The target was a DUF4443 domain-containing protein from Archaea, modelled with this sequence: MVGNLANFTKIDVLRCLLRIEKPVSRSELSETLNLGEGTIRSILDILKKNNFLESNKKGHYLSQKGNNIVKKIRSKIDIKEIDLAGVFPDKKKIAADIRNPKIISKSHIVLRDVAVKNGADGALILNYDGKLKVSDFDEEQDFKDIENKFDLNKNDIVVVAYADSYKLAEHGALAIAVELNNGLKEIMQKF

The starting binder was a 65-residue minibinder: MRKNEKILKKFKKELKNLKKKNKKISKRKLNLLLDIAEFAVYQAGSEEEATEAMERIVKKFLKEA

A model of the two together, with the target as the first chain:
């Protein structure tokens, strides 16, 4: 079980797991995830202990169990870097489509706090019912640039987290996703 | 493109002044309003449209305070 270690969290384990699509080195993961190589080694050890990861001469790759769990995760969330011209122009932004969210009872401000607690500068929470709208507000705004990035379903929640780095923004977005989806929360407990 | 930057700066300054004058507005609420202001400027077709949208959002937010 992953506790709160000095240099990374369970969110970093999730970030790493999602990046292993073909054999990959520690150095590549370190650069991609913006984490030190020692930290990556610790994360890879956790993934191996869970039987999600195998290694050979070409690098680290997902086991069959690892592939199955990644497929399950990706059925619940679609997450990507996004460029929204004019919006927080000096910040990096991560958008996530959270499918089948469990919780409607949590307010925008509470979910934003989750992102901030996990390293983001802030987050915007959008509800989808044929059109994206700011959570808790019935305001007519055009979010078509965000809508066009995802295959949205009714009742999906879209998070746009921002920070000085993609790493920090991704921490914010994923923290909200884990809060809103019990399946993701259960998977996170395995780390 | 930064054409709405002056509008956004003016609005952020006004929101911060509103918080100074109205202690019911918490720091958390201010930060949420600043996020919404950023996205409202992204969506606005005119300065008038942006101003009207932000007035509605602030009014609703204060009503729920």
């Amino acid at each position: 079980m992953v506790g709160n270690l000095a240099n990374f969290t369970k969110i970093d384990v999730l970030r790493c797991l999602l990046r292993i699509e073909k054999p990959v080195s520690r150095s590549e993961l370190s650069e991609t995830l913006n984490l030190g190589e020692g930290t990556i080694r610790s994360i890879l050890d956790i993934l191996k202990k869970n039987n999600f990861l195998e290694s050979n001469k070409k690098g680290h790759y997902l086991s069959q169990k690892g592939n199955n769990i990644v497929k399950k995760i990706r059925s619940k969330i679609d997450i990507k870097e996004i460029d929204l011209a004019g919006v927080f122009p000096d910040k990096k932004k991560i958008a996530a489509d959270i499918r089948n969210p469990k919780i409607i009872s949590k307010s925008h401000i509470v979910l934003r706090d989750v992102a901030v607690k996990n390293g983001a500068d802030g987050a915007l929470i959008l509800n989808y019912d044929g059109k994206l709208k700011v959570s808790d507000f019935d305001e007519e705004q055009d979010f078509k640039d965000i809508e066009n990035k995802f295959d949205l379903n009714k009742n999906d929640i879209v998070v746009v987290a921002y920070a000085d780095s993609y790493k920090l923004a991704e921490h914010g977005a994923l923290a909200i996703a884990v809060e809103l989806n019990n399946g993701l929360k259960e998977i996170m407990q395995k780390f | 493109m930064r054409k709405n930057e002056k509008i956004l700066k003016k609005f952020k300054k006004e929101l911060k002044n509103l918080k100074k004058k109205n202690k019911k507005i918490s720091k958390r609420k201010l930060n949420l309003l600043l996020d919404i202001a950023e996205f409202a400027v992204y969506q606005a077709g005119s300065e008038e449209e942006a101003t009207e949208a932000m007035e509605r959002i602030v009014k609703k937010f204060l009503k729920e305070a």

No binding was measured in a laboratory; the complexes were computed structures, and each effect was called from how well a prediction model rated the interface.

The first mutant was R28→Y/I57→H. In the starting design, R28, on the binder's second helix, packed against target I109 and formed a salt bridge with target D113. I57, on the third helix, packed against target E139. The double mutant scored below the starting design, which remained the current lead. Neither new side chain was placed with confidence, so the contacts do not explain the drop. Tyrosine carries no charge to pair with D113, which may have contributed, but the two mutations were not separated.

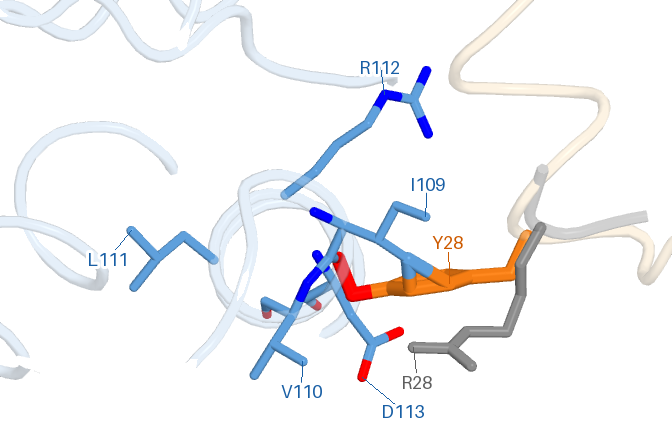
Close-up of R28→Y, with the old side chain in gray, the new one in orange and target residues I109, V110, L111, R112 and D113 in blue. In every panel, a dashed line is a polar contact in that particular model; the text follows the consensus of the predictions, so the two can differ.

Next came E38→H/Y42→H, both on helix 2. The E38 side chain hydrogen-bonded to the backbone of target F88 and packed against that residue, while Y42 packed against target A85, V87 and D145 and hydrogen-bonded to D145. This mutant is predicted to leave stability about unchanged, and the lead was kept. H38 still packed on F88 but lost the hydrogen bond; H42 gave up D145 for a hydrogen bond to the backbone of A85 and packing on G86 and V87. The new polar contacts may have offset those that were lost.

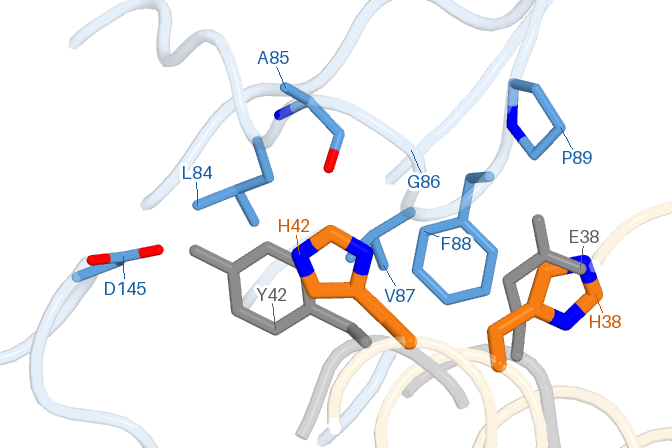
Close-up of E38→H and Y42→H, with target residues L84, A85, G86, V87, F88, P89 and D145.

D35→N changed a residue in the middle of helix 2. D35 formed a salt bridge with target R112, hydrogen-bonded to target Y162, and packed on F88 and Y162. The mutation is predicted to destabilize the complex strongly, and it was not carried forward. N35 had no reliable placement. Asparagine is close to aspartate in size but uncharged, so the likeliest loss is the ionic pairing with R112.

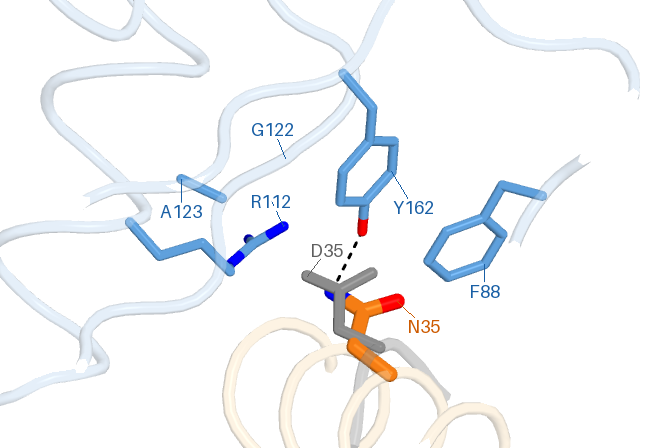
Close-up of D35→N, with target residues F88, R112, G122, A123 and Y162.

The mutation R2→E reversed the charge of a residue in the binder's N-terminal loop, where R2 packed on target P89. The mutant scored level with the current lead, which stayed in place. E2 made no lasting contact with the target, while F39 gained packing on L84 and the Y42 side chain gained a hydrogen bond to the backbone of A85. The single contact of R2 was apparently not essential in this design.

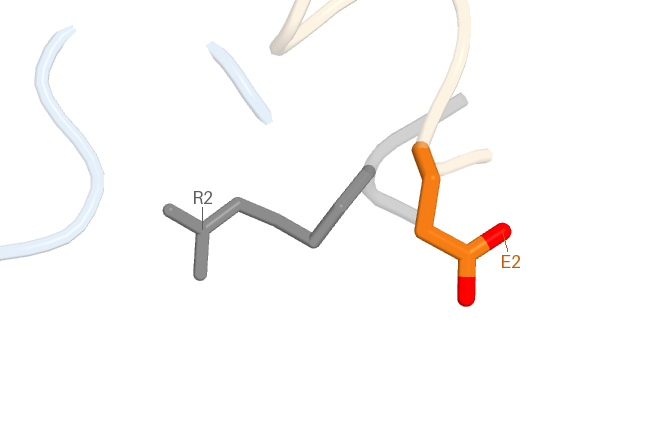
Close-up of R2→E, with the old binder laid onto the new pose and no target residue close enough to be drawn.

D35→V returned to the residue that paired with target R112 and Y162, this time with a nonpolar side chain. The mutant is predicted to destabilize the complex, though the drop was not as large as with asparagine, and the lead did not change. V35 could not be placed confidently either. Valine, like asparagine, cannot form a salt bridge with R112, which fits both results; the contacts do not explain why the two differed in size.

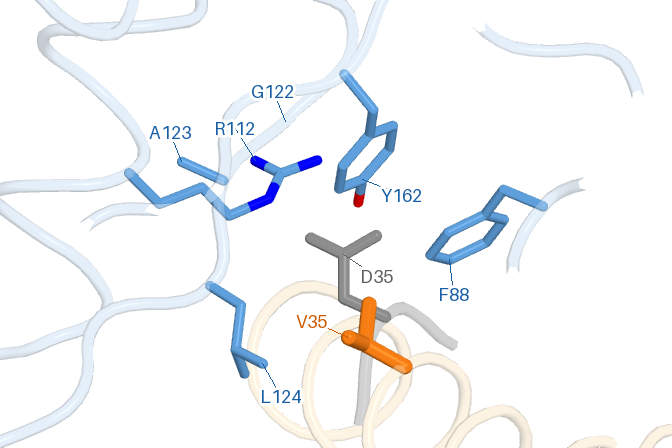
Close-up of D35→V, with target residues F88, R112, G122, A123, L124 and Y162.

L32→V shortened a helix 2 side chain that had packed on target H108. The mutant scored above the starting design and became the current lead. V32 touched H108, I109 and F137, and nearby L33 gained packing on F137, as F39 did on L84. The smaller side chain may have let the surfaces fit together more closely.

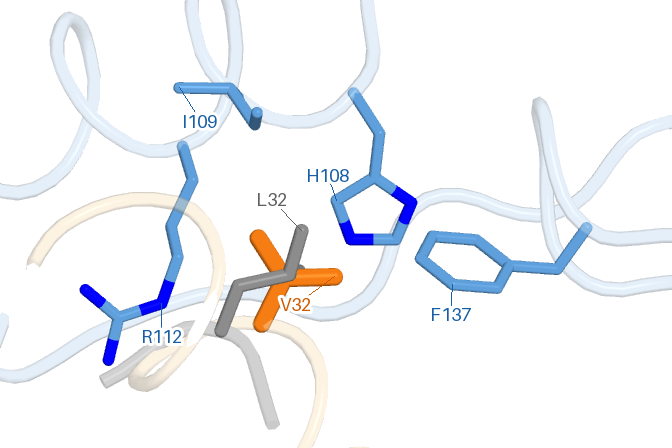
Close-up of L32→V, with target residues H108, I109, R112 and F137.

In the new lead, Q43 on helix 2 packed on target D142, and its side chain hydrogen-bonded to the backbone of that residue. Q43→R is predicted to have no clear effect on stability, so it was not adopted. R43 kept the hydrogen bond and added a salt bridge with D145 and packing on F143, but F39 lost its own contact with F143. The added charge pairing suits this acidic patch, yet it may have been balanced by that loss.

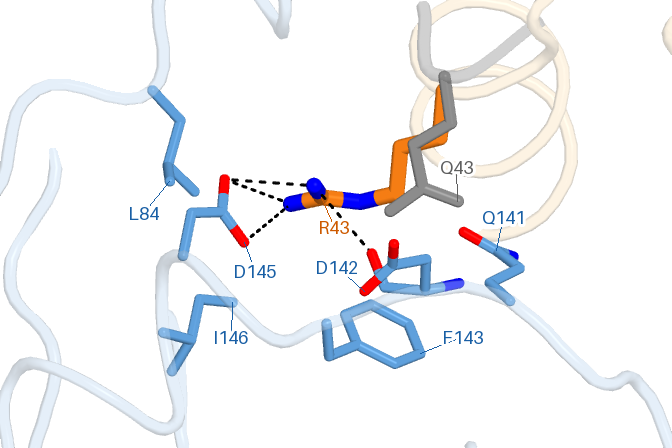
Close-up of Q43→R, with target residues L84, Q141, D142, F143, D145 and I146.

Y42→V replaced an aromatic side chain that now packed on target A85, G86 and V87. It scored about the same as the current lead, which was retained. V42 still reached G86 and V87 but not A85, and F39 lost F143. The remaining nonpolar packing was probably enough to hold the score.

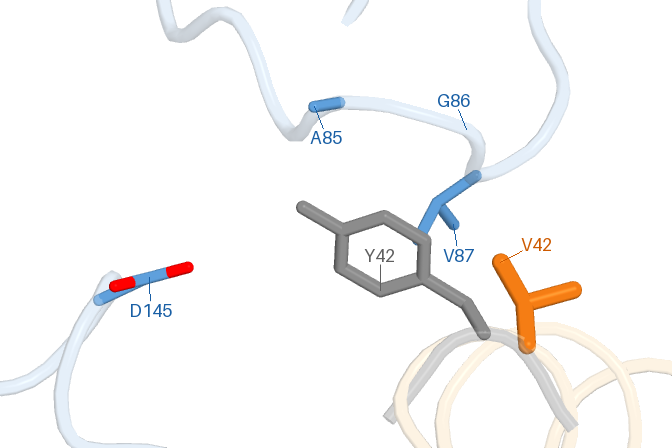
Close-up of Y42→V, with target residues A85, G86, V87 and D145.

Q43→N shortened the side chain that held the backbone of target D142. Again the predicted stability hardly moved, and the lead was unchanged. N43 kept that hydrogen bond and added one to Q141, as might be expected from a side chain with the same amide group.

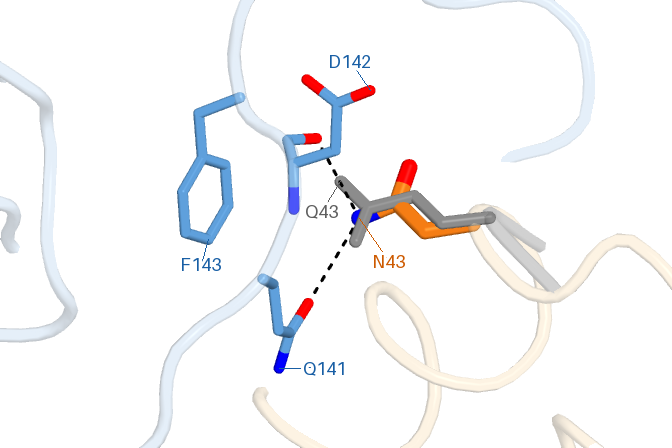
Close-up of Q43→N, with target residues Q141, D142 and F143.

A40→N/Y42→W joined two helix 2 positions: A40 had only marginal contact with target Q141, and Y42 packed on A85, G86 and V87. This mutant is predicted to destabilize the complex and was dropped. N40 gained nothing substantial, while W42 touched G86, V87 and P89. Elsewhere, Q43 lost its contacts with D142 and L33 its packing on F137. The bulk of tryptophan may have disturbed its neighbours, but the pair does not show which mutation was responsible.

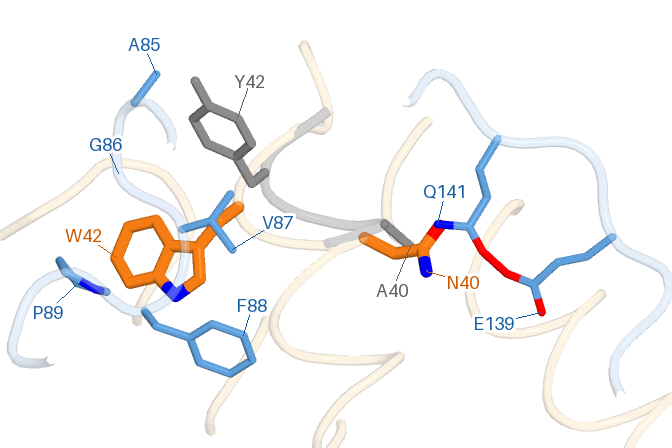
Close-up of A40→N and Y42→W, with target residues A85, G86, V87, F88, P89, E139 and Q141.

E38→D/Y42→F was a milder pair. E38 packed on target F88 and hydrogen-bonded to its backbone, and Y42 sat against A85, G86 and V87. The double mutant scored below the current lead, which stood. Oddly, both new side chains kept all of those contacts; the visible loss was V32's packing on F137. The contacts at the mutated positions therefore do not explain the result.

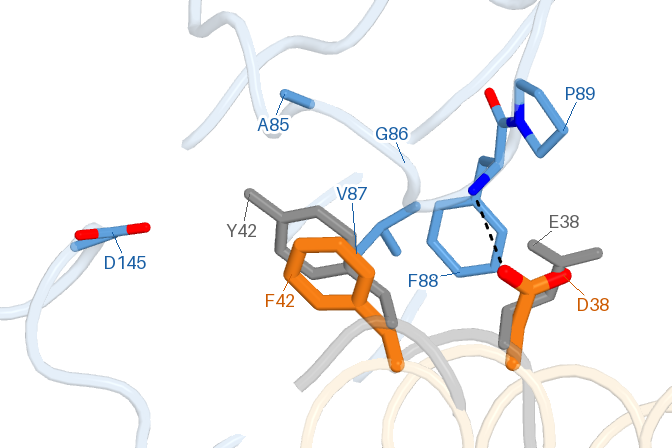
Close-up of E38→D and Y42→F, with target residues A85, G86, V87, F88, P89 and D145.

With R28→F/I36→Y, the salt bridge from R28 to target D113 was again at stake, along with its packing on I109, while I36 packed on target V134 and F137. A large destabilization is predicted, and the lead was kept. Neither aromatic side chain was confidently placed. Both are larger than isoleucine or lack arginine's charge, but the separate contributions remain unknown.

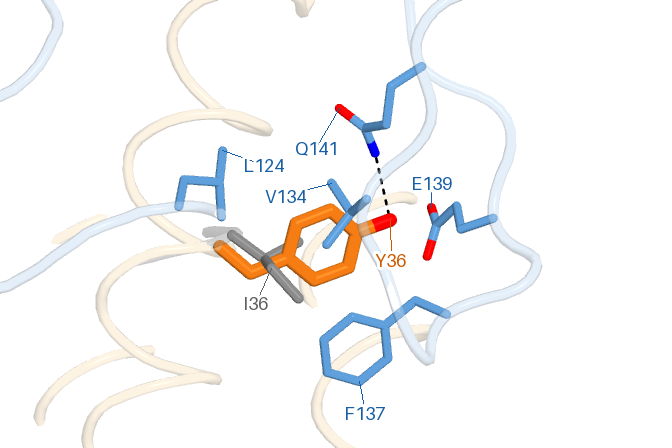
Close-up of I36→Y, with target residues L124, V134, F137, E139 and Q141.

R28→S tested the same arginine, with its D113 salt bridge, on its own. The mutant is predicted to be about as stable as the current lead and did not replace it. S28 kept only a slight contact with I109, and V32 lost F137. The salt bridge to D113 thus appears dispensable, so its loss alone is unlikely to account for the poor scores of the two aromatic pairs.

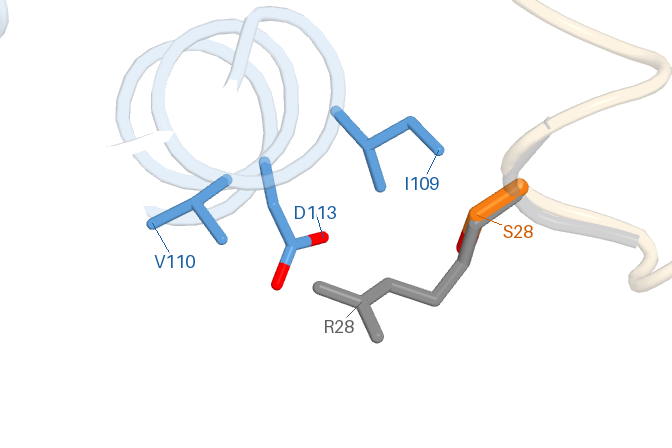
Close-up of R28→S, with target residues I109, V110 and D113.

A40→I enlarged the helix 2 side chain that had only grazed target Q141. The mutant is predicted to stabilize the complex, and it became the current lead. I40 packed properly on Q141. D35 also gained packing on R112 and a side-chain hydrogen bond to the backbone of A123, while R2, V32 and L33 each lost a contact. The larger nonpolar side chain probably covers more of the target surface than alanine could.

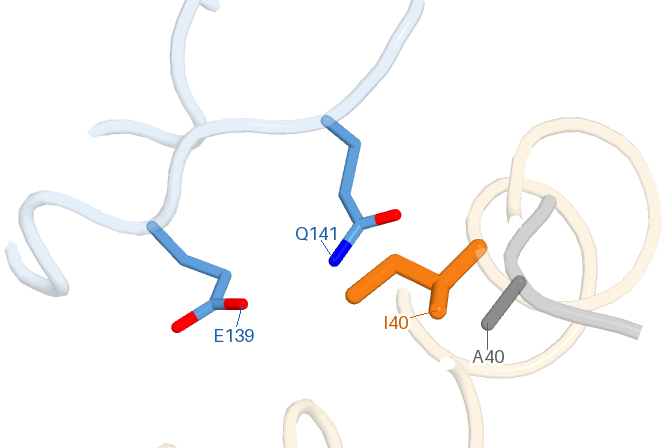
Close-up of A40→I, with target residues E139 and Q141.

Y42→M/E64→K combined helix 2 with the end of helix 3. Y42 packed on target G86 and V87, and E64 lay at the margin of target D136. The mutant scored above the current lead and took its place. M42 kept both contacts, and the K64 side chain hydrogen-bonded to the backbone of D136; Q43 moved from D142 and F143 to V87. Lysine's positive charge should suit the acidic surroundings better than glutamate's, but the gain cannot be divided between the two mutations.

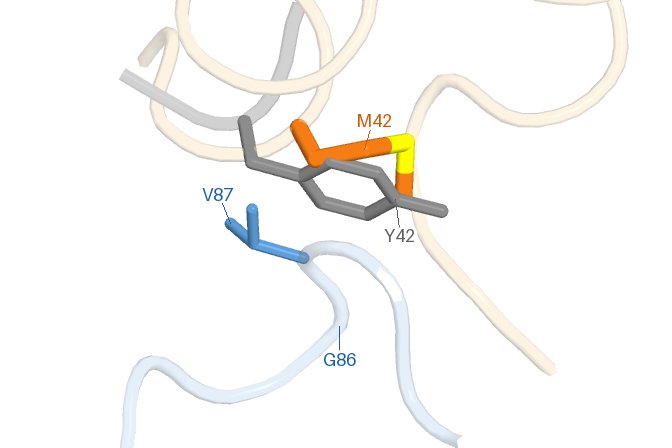
Close-up of Y42→M, with target residues G86 and V87.

Q43→L/I57→F was made next. Q43 now packed on target V87, and I57 on target F137 and E139. This mutant, too, is predicted to stabilize the complex, and both mutations were carried forward. L43 packed on L84, V87, F143 and I146, while F57 kept F137 but lost E139. Leucine's nonpolar side chain matches its mostly nonpolar surroundings, a plausible source of the gain, though phenylalanine may also have contributed.

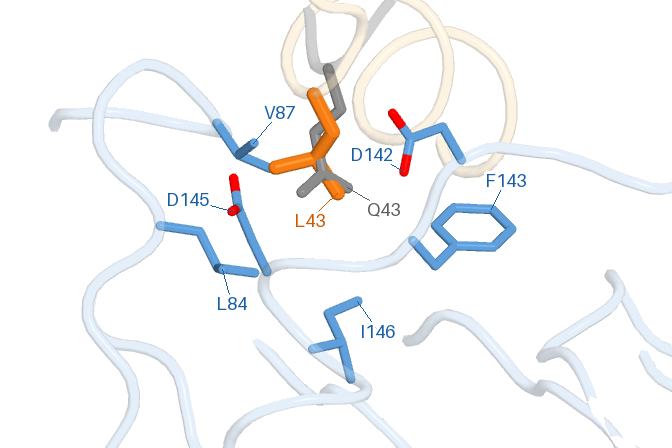
Close-up of Q43→L, with target residues L84, V87, D142, F143, D145 and I146.

Finally, R2→Q/F39→W was tried. The R2 side chain hydrogen-bonded to the backbone of target G86 and packed on G86 and P89; F39 packed on target L84, V87, F88, L124 and V160. The mutant scored far below the current lead and was not kept. Q2 barely reached G86. W39 retained every listed contact, but D35 lost its hydrogen bond to A123, E38 its packing on V87 and L43 its packing on L84. The larger tryptophan may have strained a crowded site, although the change at R2 came with it.

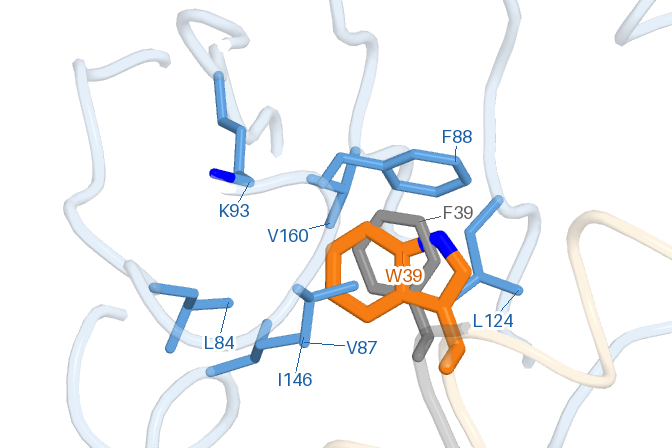
Close-up of F39→W, with target residues L84, V87, F88, K93, L124, I146 and V160.

The best design overall was therefore the one carrying L32→V, A40→I, Y42→M, E64→K, Q43→L and I57→F, predicted to be far more stable in complex than the starting design: MRKNEKILKKFKKELKNLKKKNKKISKRKLNVLLDIAEFIVMLAGSEEEATEAMERFVKKFLKKA

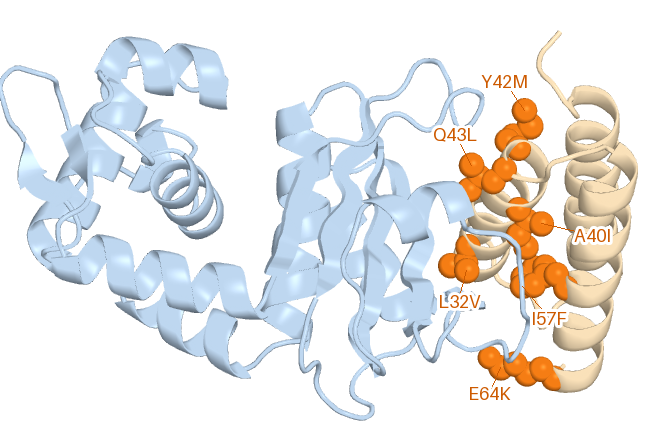
The whole final complex, with the target in pale blue, the binder in pale orange and the side chains that differ from the start as orange spheres.

The predictions favor a binder whose second helix carries most of the interface. Position 35 needs aspartate: it faces target R112 and Y162, and both uncharged replacements scored lower. Around it, nonpolar side chains of the right size are favored. Valine at 32 and isoleucine at 40 each improved the score alone. F39 fills the pocket lined by L84, V87, F88, L124 and V160, and enlarging it is a risk, though tryptophan was tested only alongside R2→Q.

Position 42 lies against G86 and V87 and tolerated valine; methionine is promising but was tested only with E64→K, and tryptophan scored poorly only in a pair. At 43, polar and charged side chains brought no gain, whereas leucine came with one, shared with F57. E38 is best left as it is, since its replacements never helped, though none was tested alone.

On helix 3, a phenylalanine at 57 facing F137 is reasonable but unproven by itself, and basic residues such as R56 and K60 suit the acidic stretch from D136 to E140. At the edges, serine at 28 and glutamate at 2 cost little in earlier leads, so those arginines look less critical. Aromatic side chains at 28 are better avoided, with the caution that they were only ever tested in pairs.